# Nanobody substitutions at a helical face of an Oncorhynchus death domain-containing protein

A binder for this site on a death domain-containing protein from Oncorhynchus had to cover a largely hydrophobic helical surface while accommodating the charged side chains and loop backbone around it. Burying nonpolar surface is favorable, but only if the shapes match and polar groups keep their partners.

Target sequence: MDSSMYLYDVPPVLMEKFCKIIDSGDDSLGWRGLAARIVPSWTEVRRAERLEAIGKSPTRELIWSWAQQNKTVGDLVKVLEDMAHGRLLVMS

Starting nanobody: DVQLQESGGGLVQAGGSLRLSCAASGSSVEFILAGWWRQAPGKEREFVARILIDGFTSLADSVKGRFTISIDSAENTLALQMNRLKPEDTAVYYCFALGSGLYWGQGTQVTVSS

Computed backbone of the complex, before any changes:
Amino acid sequence: MDSSMYLYDVPPVLMEKFCKIIDSGDDSLGWRGLAARIVPSWTEVRRAERLEAIGKSPTRELIWSWAQQNKTVGDLVKVLEDMAHGRLLVMS
Amino acid sequence: DVQLQESGGGLVQAGGSLRLSCAASGSSVEFILAGWWRQAPGKEREFVARILIDGFTSLADSVKGRFTISIDSAENTLALQMNRLKPEDTAVYYCFALGSGLYWGQGTQVTVSS
Repeated sequence: MDSSMYLYDVPPVLMEKFCKIIDSGDDSLGWRGLAARIVPSWTEVRRAERLEAIGKSPTRELIWSWAQQNKTVGDLVKVLEDMAHGRLLVMS
Repeated sequence: DVQLQESGGGLVQAGGSLRLSCAASGSSVEFILAGWWRQAPGKEREFVARILIDGFTSLADSVKGRFTISIDSAENTLALQMNRLKPEDTAVYYCFALGSGLYWGQGTQVTVSS
């Protein structure tokens, strides 16, 4: 899976694993941290919250919406590293 | 919780090779990405290499063609193979992993003599 692959082309098994990991993350390393970087709309955040409340994946909702903007694996990796980099600055 | 421990650092001559390892202690965890950063004295930490959950790798331009990152899933260890080492590679090397949390190792010293 290279960095130019569109998110909607990612194999479902890998996307499911990714979503489970992010859904289980805390604050800045979970789905809310992801949402803060890829969606500015409270409407999408509230939809993700409703999905979480009924046991469904908020990350899957966020990624599906973002993928419709032709976002790639490379775009996602940059966001994930930005989420991690903020934690690195706090640690040092 | 999860703790990361680096090993394999040391003193090596320019042109030589070293293999760093990073082992997770505690519970087994799945990671979205893992990798290596390094910090030379008086400098900021810099990215060296990362590997994604599906095995896709990326390396800093300064180490491409010389370093290789890999995961041994049977041993649950992250490895950095460093070939054709240069004095500029001298630094403390830190492993990291991003999953449901962010985990760092304590660092291992690599010193490359000319």

Both chains were numbered sequentially, without an antibody numbering scheme. Nothing was measured in the laboratory: the structures were predicted, and each effect was judged from the computed interface. Every mutant was built from and compared with the template, the best design so far. All substitutions were in the nanobody.

## I32V, F56L, G99N and L102D

In the starting nanobody, Ile32 of CDR1 rested on target Phe18, Ile21 and Ile22, and Phe56 of CDR2 on target Met1 and Asp2. In CDR3, Gly99 grazed target Ile21 and Leu29, while Leu102 met target Ala84, Arg87 and Leu88. Predicted affinity decreased with the four substitutions, and no reliable pose emerged. A carboxylate at 102 may have suited its partly nonpolar surroundings poorly, although no substitution was isolated.

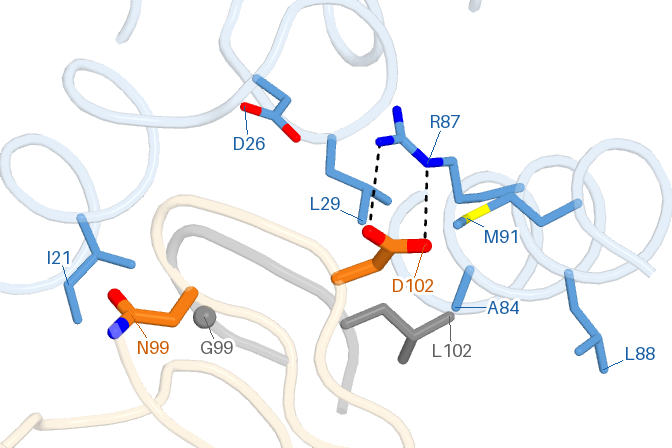
L102D and G99N near target Ile21, Leu29, Ala84, Arg87 and Leu88, with old side chains gray, new ones orange and target residues blue. Throughout, dashed lines are the polar contacts of just the one model drawn; the description keeps to bonds found in a majority of the models.

## G101L

Gly101 of CDR3 made only glancing contact with target Leu29. Leucine here was expected to hurt, and the complex could not be modelled confidently. The loop may have needed glycine's small size or backbone freedom.

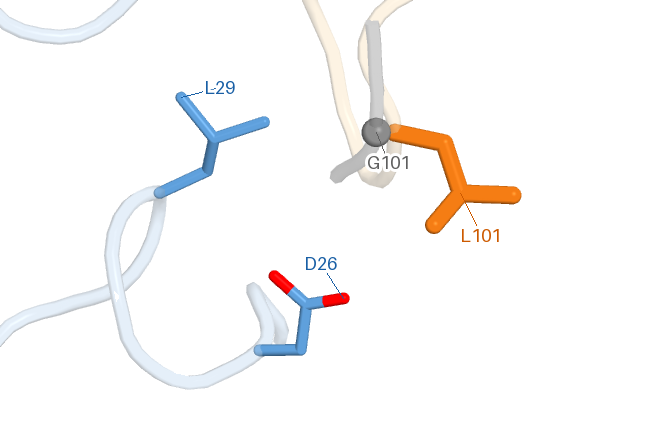
G101L, laid onto the template's pose, near target Asp26 and Leu29.

## R50E, L52I, L98P and G101D

In CDR2, Arg50 formed a salt bridge with target Glu81 and, like Leu52, touched target Val77. In CDR3, Leu98 lay against target Leu29 and Leu80, and Gly101 brushed Leu29. This mutant had lower predicted affinity and an uncertain placement. Repulsion between Glu50 and target Glu81 was one plausible cause among several.

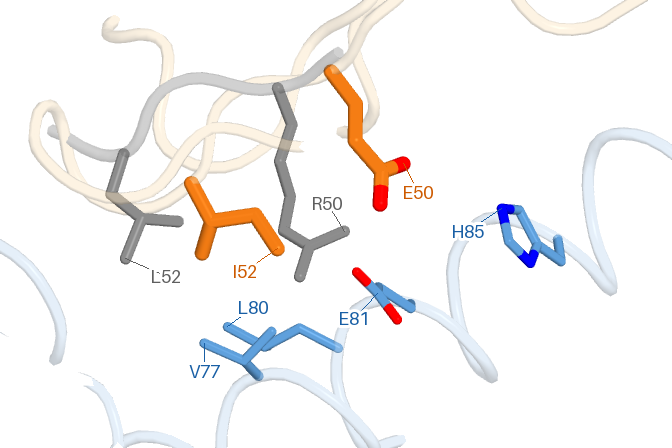
R50E and L52I near target Val77, Leu80 and Glu81.

## D54N

Asp54 of CDR2 sat against target Met1 and Leu14. Replacing it with asparagine decreased predicted affinity and left no dependable pose. Since the two are similar in shape, the charge may have mattered, though the template showed no salt bridge here.

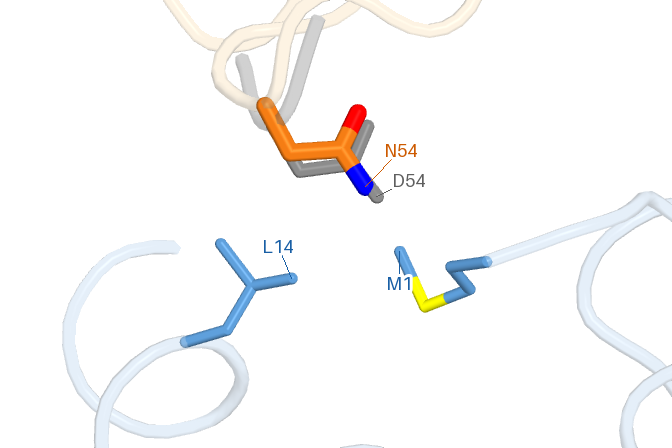
D54N beside target Met1 and Leu14.

## F31V, I32M, F56H and S100L

Phe31 of CDR1 skimmed target Ile21, and Ser100 of CDR3 skimmed Ile21 and the Ser24–Asp26 stretch. Ile32 and Phe56 held their starting contacts. Together the substitutions were expected to hurt, and the binding mode was unresolved. Disturbed packing at 32 or 56 could have been responsible.

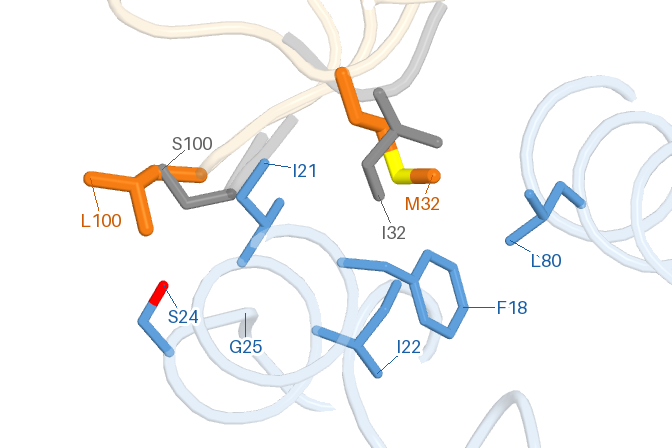
I32M and S100L, laid onto the template's pose, near target Phe18, Ile21, Ile22 and Ser24.

## L98V

Leu98 spanned target Leu29 and Leu80. With valine, predicted affinity increased sharply, and this mutant became the template. Val98 kept only the Leu80 contact, but nanobody Leu33, Phe96 and Leu102 gained target Val77, Glu81 and Met83, respectively. The shorter side chain probably let the surrounding surfaces settle closer.

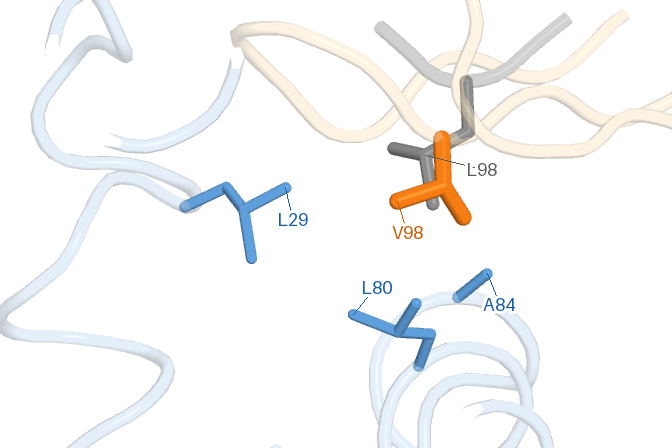
L98V near target Leu29, Leu80 and Ala84.

## L52F

Leu52 now only grazed target Met1, Val73 and Val77. Predicted affinity was far lower with phenylalanine, and no credible pose was found. The ring may not have fitted this template's arrangement.

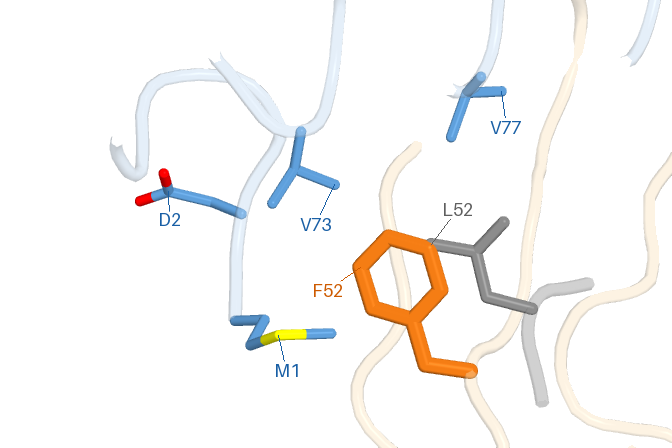
L52F near target Met1, Val73 and Val77.

## I32V

Ile32 still lay on target Phe18, Ile21 and Ile22. Shortening it to valine was expected to help, and the substitution was carried forward. Val32 kept all three partners. Framework Trp37 and Trp104 gained target Leu88 and Arg87, respectively, while Leu33 lost target Val77. Removing one carbon apparently allowed a better seating without sacrificing the hydrophobic patch.

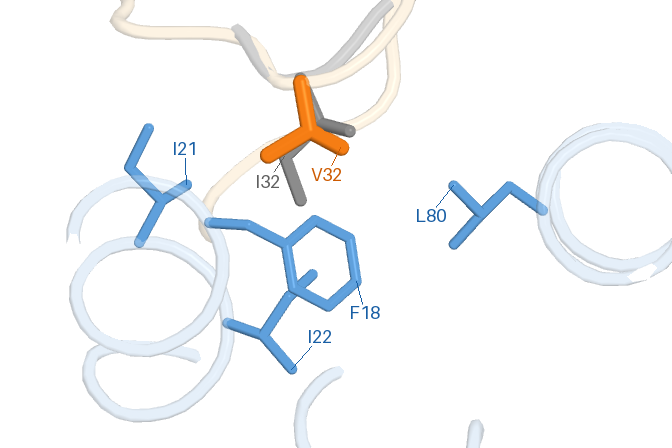
I32V against target Phe18, Ile21 and Ile22.

## L52F, G55A, S100R and L102V

Leu52 touched target Val77, Gly55 of CDR2 had no steady partner, and Ser100 brushed target Ile21 and Ser24–Asp26. Leu102 contacted target Leu29, Met83, Ala84 and Arg87. Predicted affinity increased, and all four substitutions entered the template.

The pose shifted. Phe52 packed against target Phe18, Val73, Leu76, Val77 and Leu80, and Ala55 lightly met Met1 and Leu14. Arg100 hydrogen-bonded to the target's Ser24 backbone, and Val102 exchanged Met83 for Leu88. Nanobody Asp54 gained a salt bridge with target Lys17, although Leu33 and Trp37 lost contacts. No single substitution could be credited. Because L52F alone had been expected to hurt, the ring's fit probably depended on its companions or on Val32.

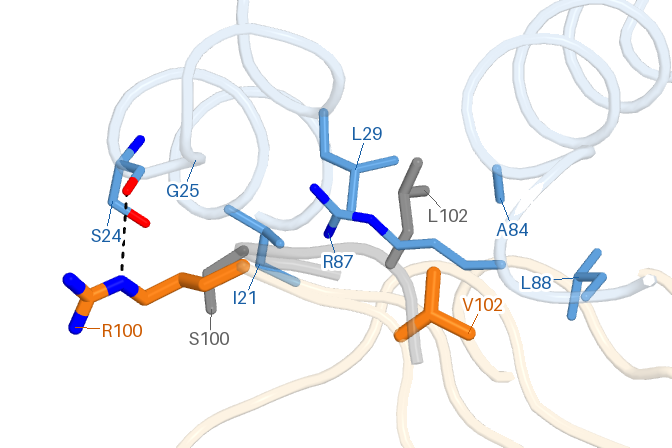
L102V and S100R near target Ser24, Gly25, Leu29, Ala84, Arg87 and Leu88.

## R50K

Arg50 touched target Val77 and paired with Glu81. Lysine gave a higher predicted affinity and was retained. The salt bridge survived while the Val77 contact disappeared, suggesting that the positive charge mattered more than arginine's bulk.

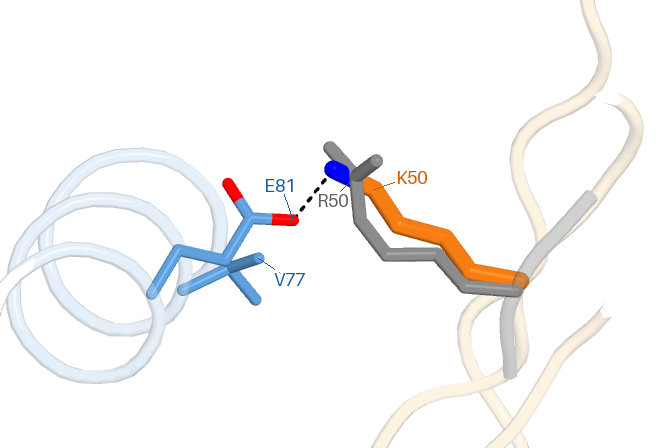
R50K near target Val77 and Glu81.

## L33F

Leu33 of CDR1 rested on target Leu80. Phenylalanine caused a large decrease in predicted affinity. The ring lay against target Glu81 instead, and Val32 traded Leu80 for Ile22. Nanobody Glu30 lost target Lys17, and Arg100 lost its hydrogen bond. The extra bulk seemed to displace the binder across the site.

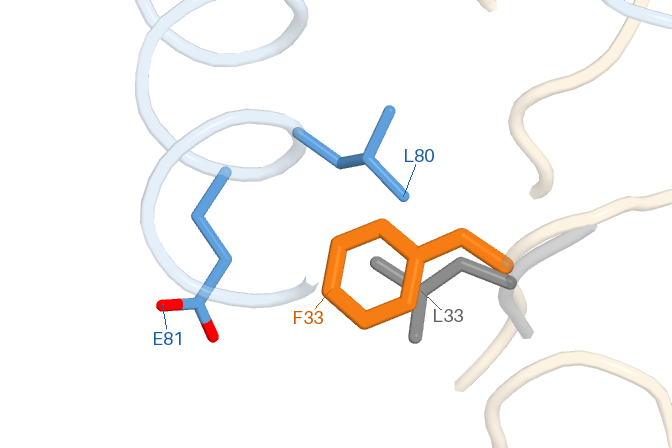
L33F beside target Leu80 and Glu81.

## I53L

Ile53 of CDR2 contacted target Leu14 and Phe18. Predicted affinity was essentially unchanged with leucine, so the template stood. Both contacts persisted, suggesting that this patch tolerated either branching pattern.

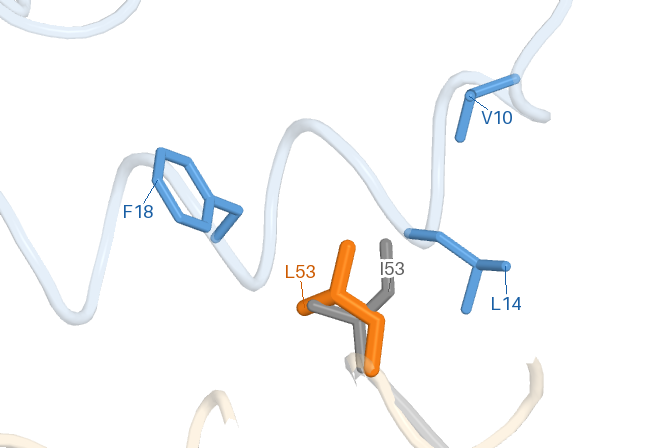
I53L near target Val10, Leu14 and Phe18.

## V32I, F52A, F56I and G101N

Val32 touched target Phe18, Ile21 and Leu80, and Phe52 occupied its hydrophobic cluster. Phe56 covered target Met1, Asp2, Met5, Val10 and Val73, while Gly101 grazed Leu29 and Arg87. Predicted affinity was much lower for this mutant, which had no trustworthy pose. Losing two well-packed rings was a likely cause, though the other substitutions could have contributed.

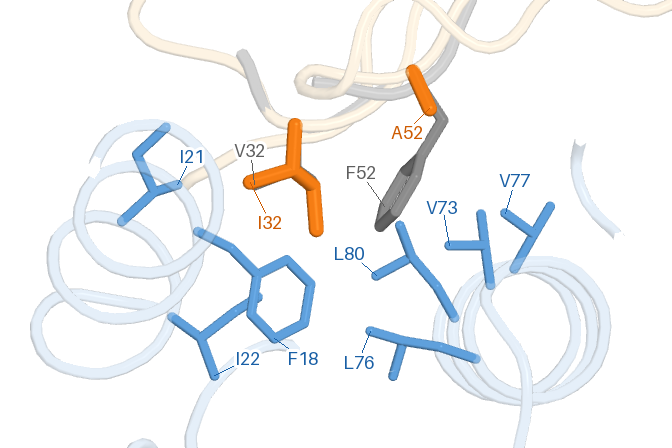
V32I and F52A, laid onto the template's pose, near target Phe18, Ile21, Val77 and Leu80.

## S58T

Ser58 of CDR2 had no persistent target contact. Threonine left predicted affinity about the same and was not adopted. It too lacked a steady partner, which probably explained the tolerance.

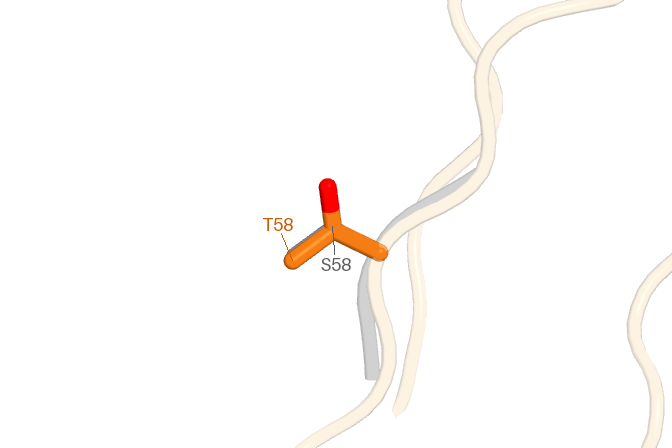
S58T, with no target residue close enough to be drawn.

## F31Y, V32T, F56S and G101S

Phe31 lightly touched target Lys17 and Ile21, while Val32, Phe56 and Gly101 had the partners just described. The combination was expected to hurt badly, and the model could not place the binder with confidence. Hydroxyl groups at 32 and 56 may have been costly against mostly nonpolar surfaces, but their effects were not separated.

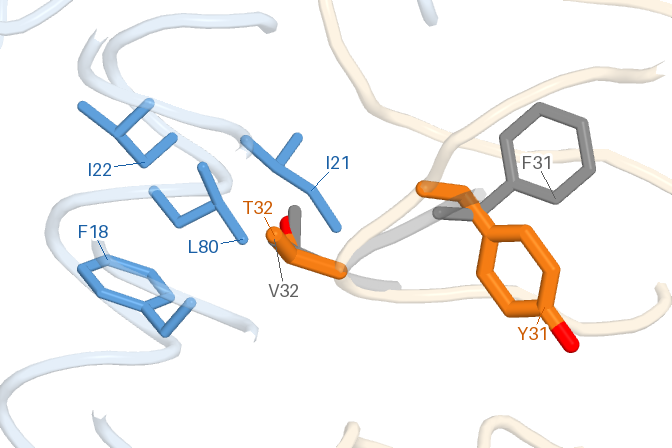
V32T and F31Y, laid onto the template's pose, near target Phe18, Ile21 and Leu80.

## V102P

Val102 lay against target Ala84, Arg87 and Leu88. Predicted affinity decreased with proline, which touched only Leu29 and Arg87. Nanobody Val32 and Leu33 also lost target Leu80, and Val98 lost Ala84. Proline's constrained backbone may have reshaped CDR3 and loosened the central packing.

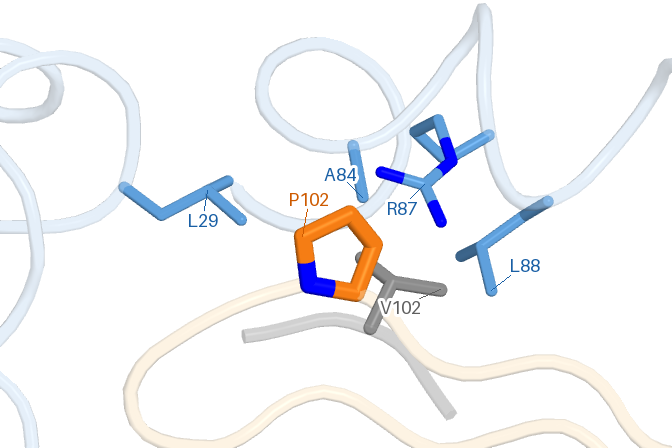
V102P near target Leu29, Ala84, Arg87 and Leu88.

## The final design and the preferences of the site

The best design carried I32V, R50K, L52F, G55A, L98V, S100R and L102V. Its interface was modelled confidently, and its predicted affinity was far higher than that of the starting nanobody.

Final nanobody: DVQLQESGGGLVQAGGSLRLSCAASGSSVEFVLAGWWRQAPGKEREFVAKIFIDAFTSLADSVKGRFTISIDSAENTLALQMNRLKPEDTAVYYCFAVGRGVYWGQGTQVTVSS

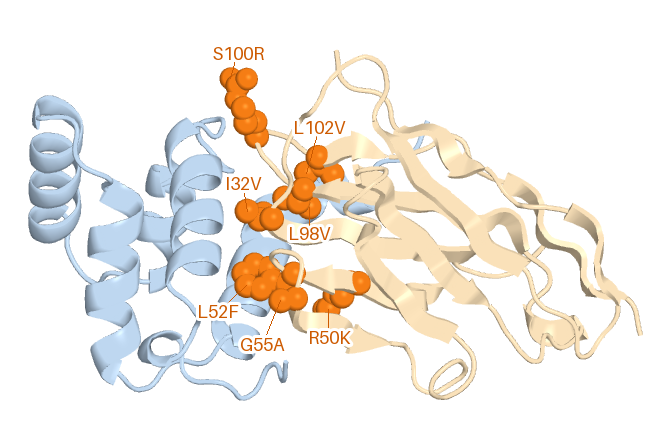
The final complex, with the target pale blue, the nanobody pale orange and side chains differing from the start as orange spheres.

The predictions favored compact aliphatic side chains at the center: Val32 and Leu33 over the target's Phe18, Ile21 and Leu80 patch, and Val98 and Val102 toward Ala84, Arg87 and Leu88. Isoleucine or leucine served at 53. Aromatic rings covered broader surfaces, with Phe52 between target Phe18 and Val73–Leu80, Phe56 at the N-terminus, and Trp104 on Leu88 and Met91. The fit of Phe52 depended on its context.

Around this core, the favored design paired Lys50 with target Glu81 and Asp54 with target Lys17, while Arg100, framework Arg45 and Trp104 hydrogen-bonded to target backbone. The predictions argued against extra bulk at 32, 33, 98 or 101, proline at 102, and neutralizing Asp54. They also disfavored reversing the charge at 50, making 32 polar or replacing Phe56, although that evidence came only from combined substitutions.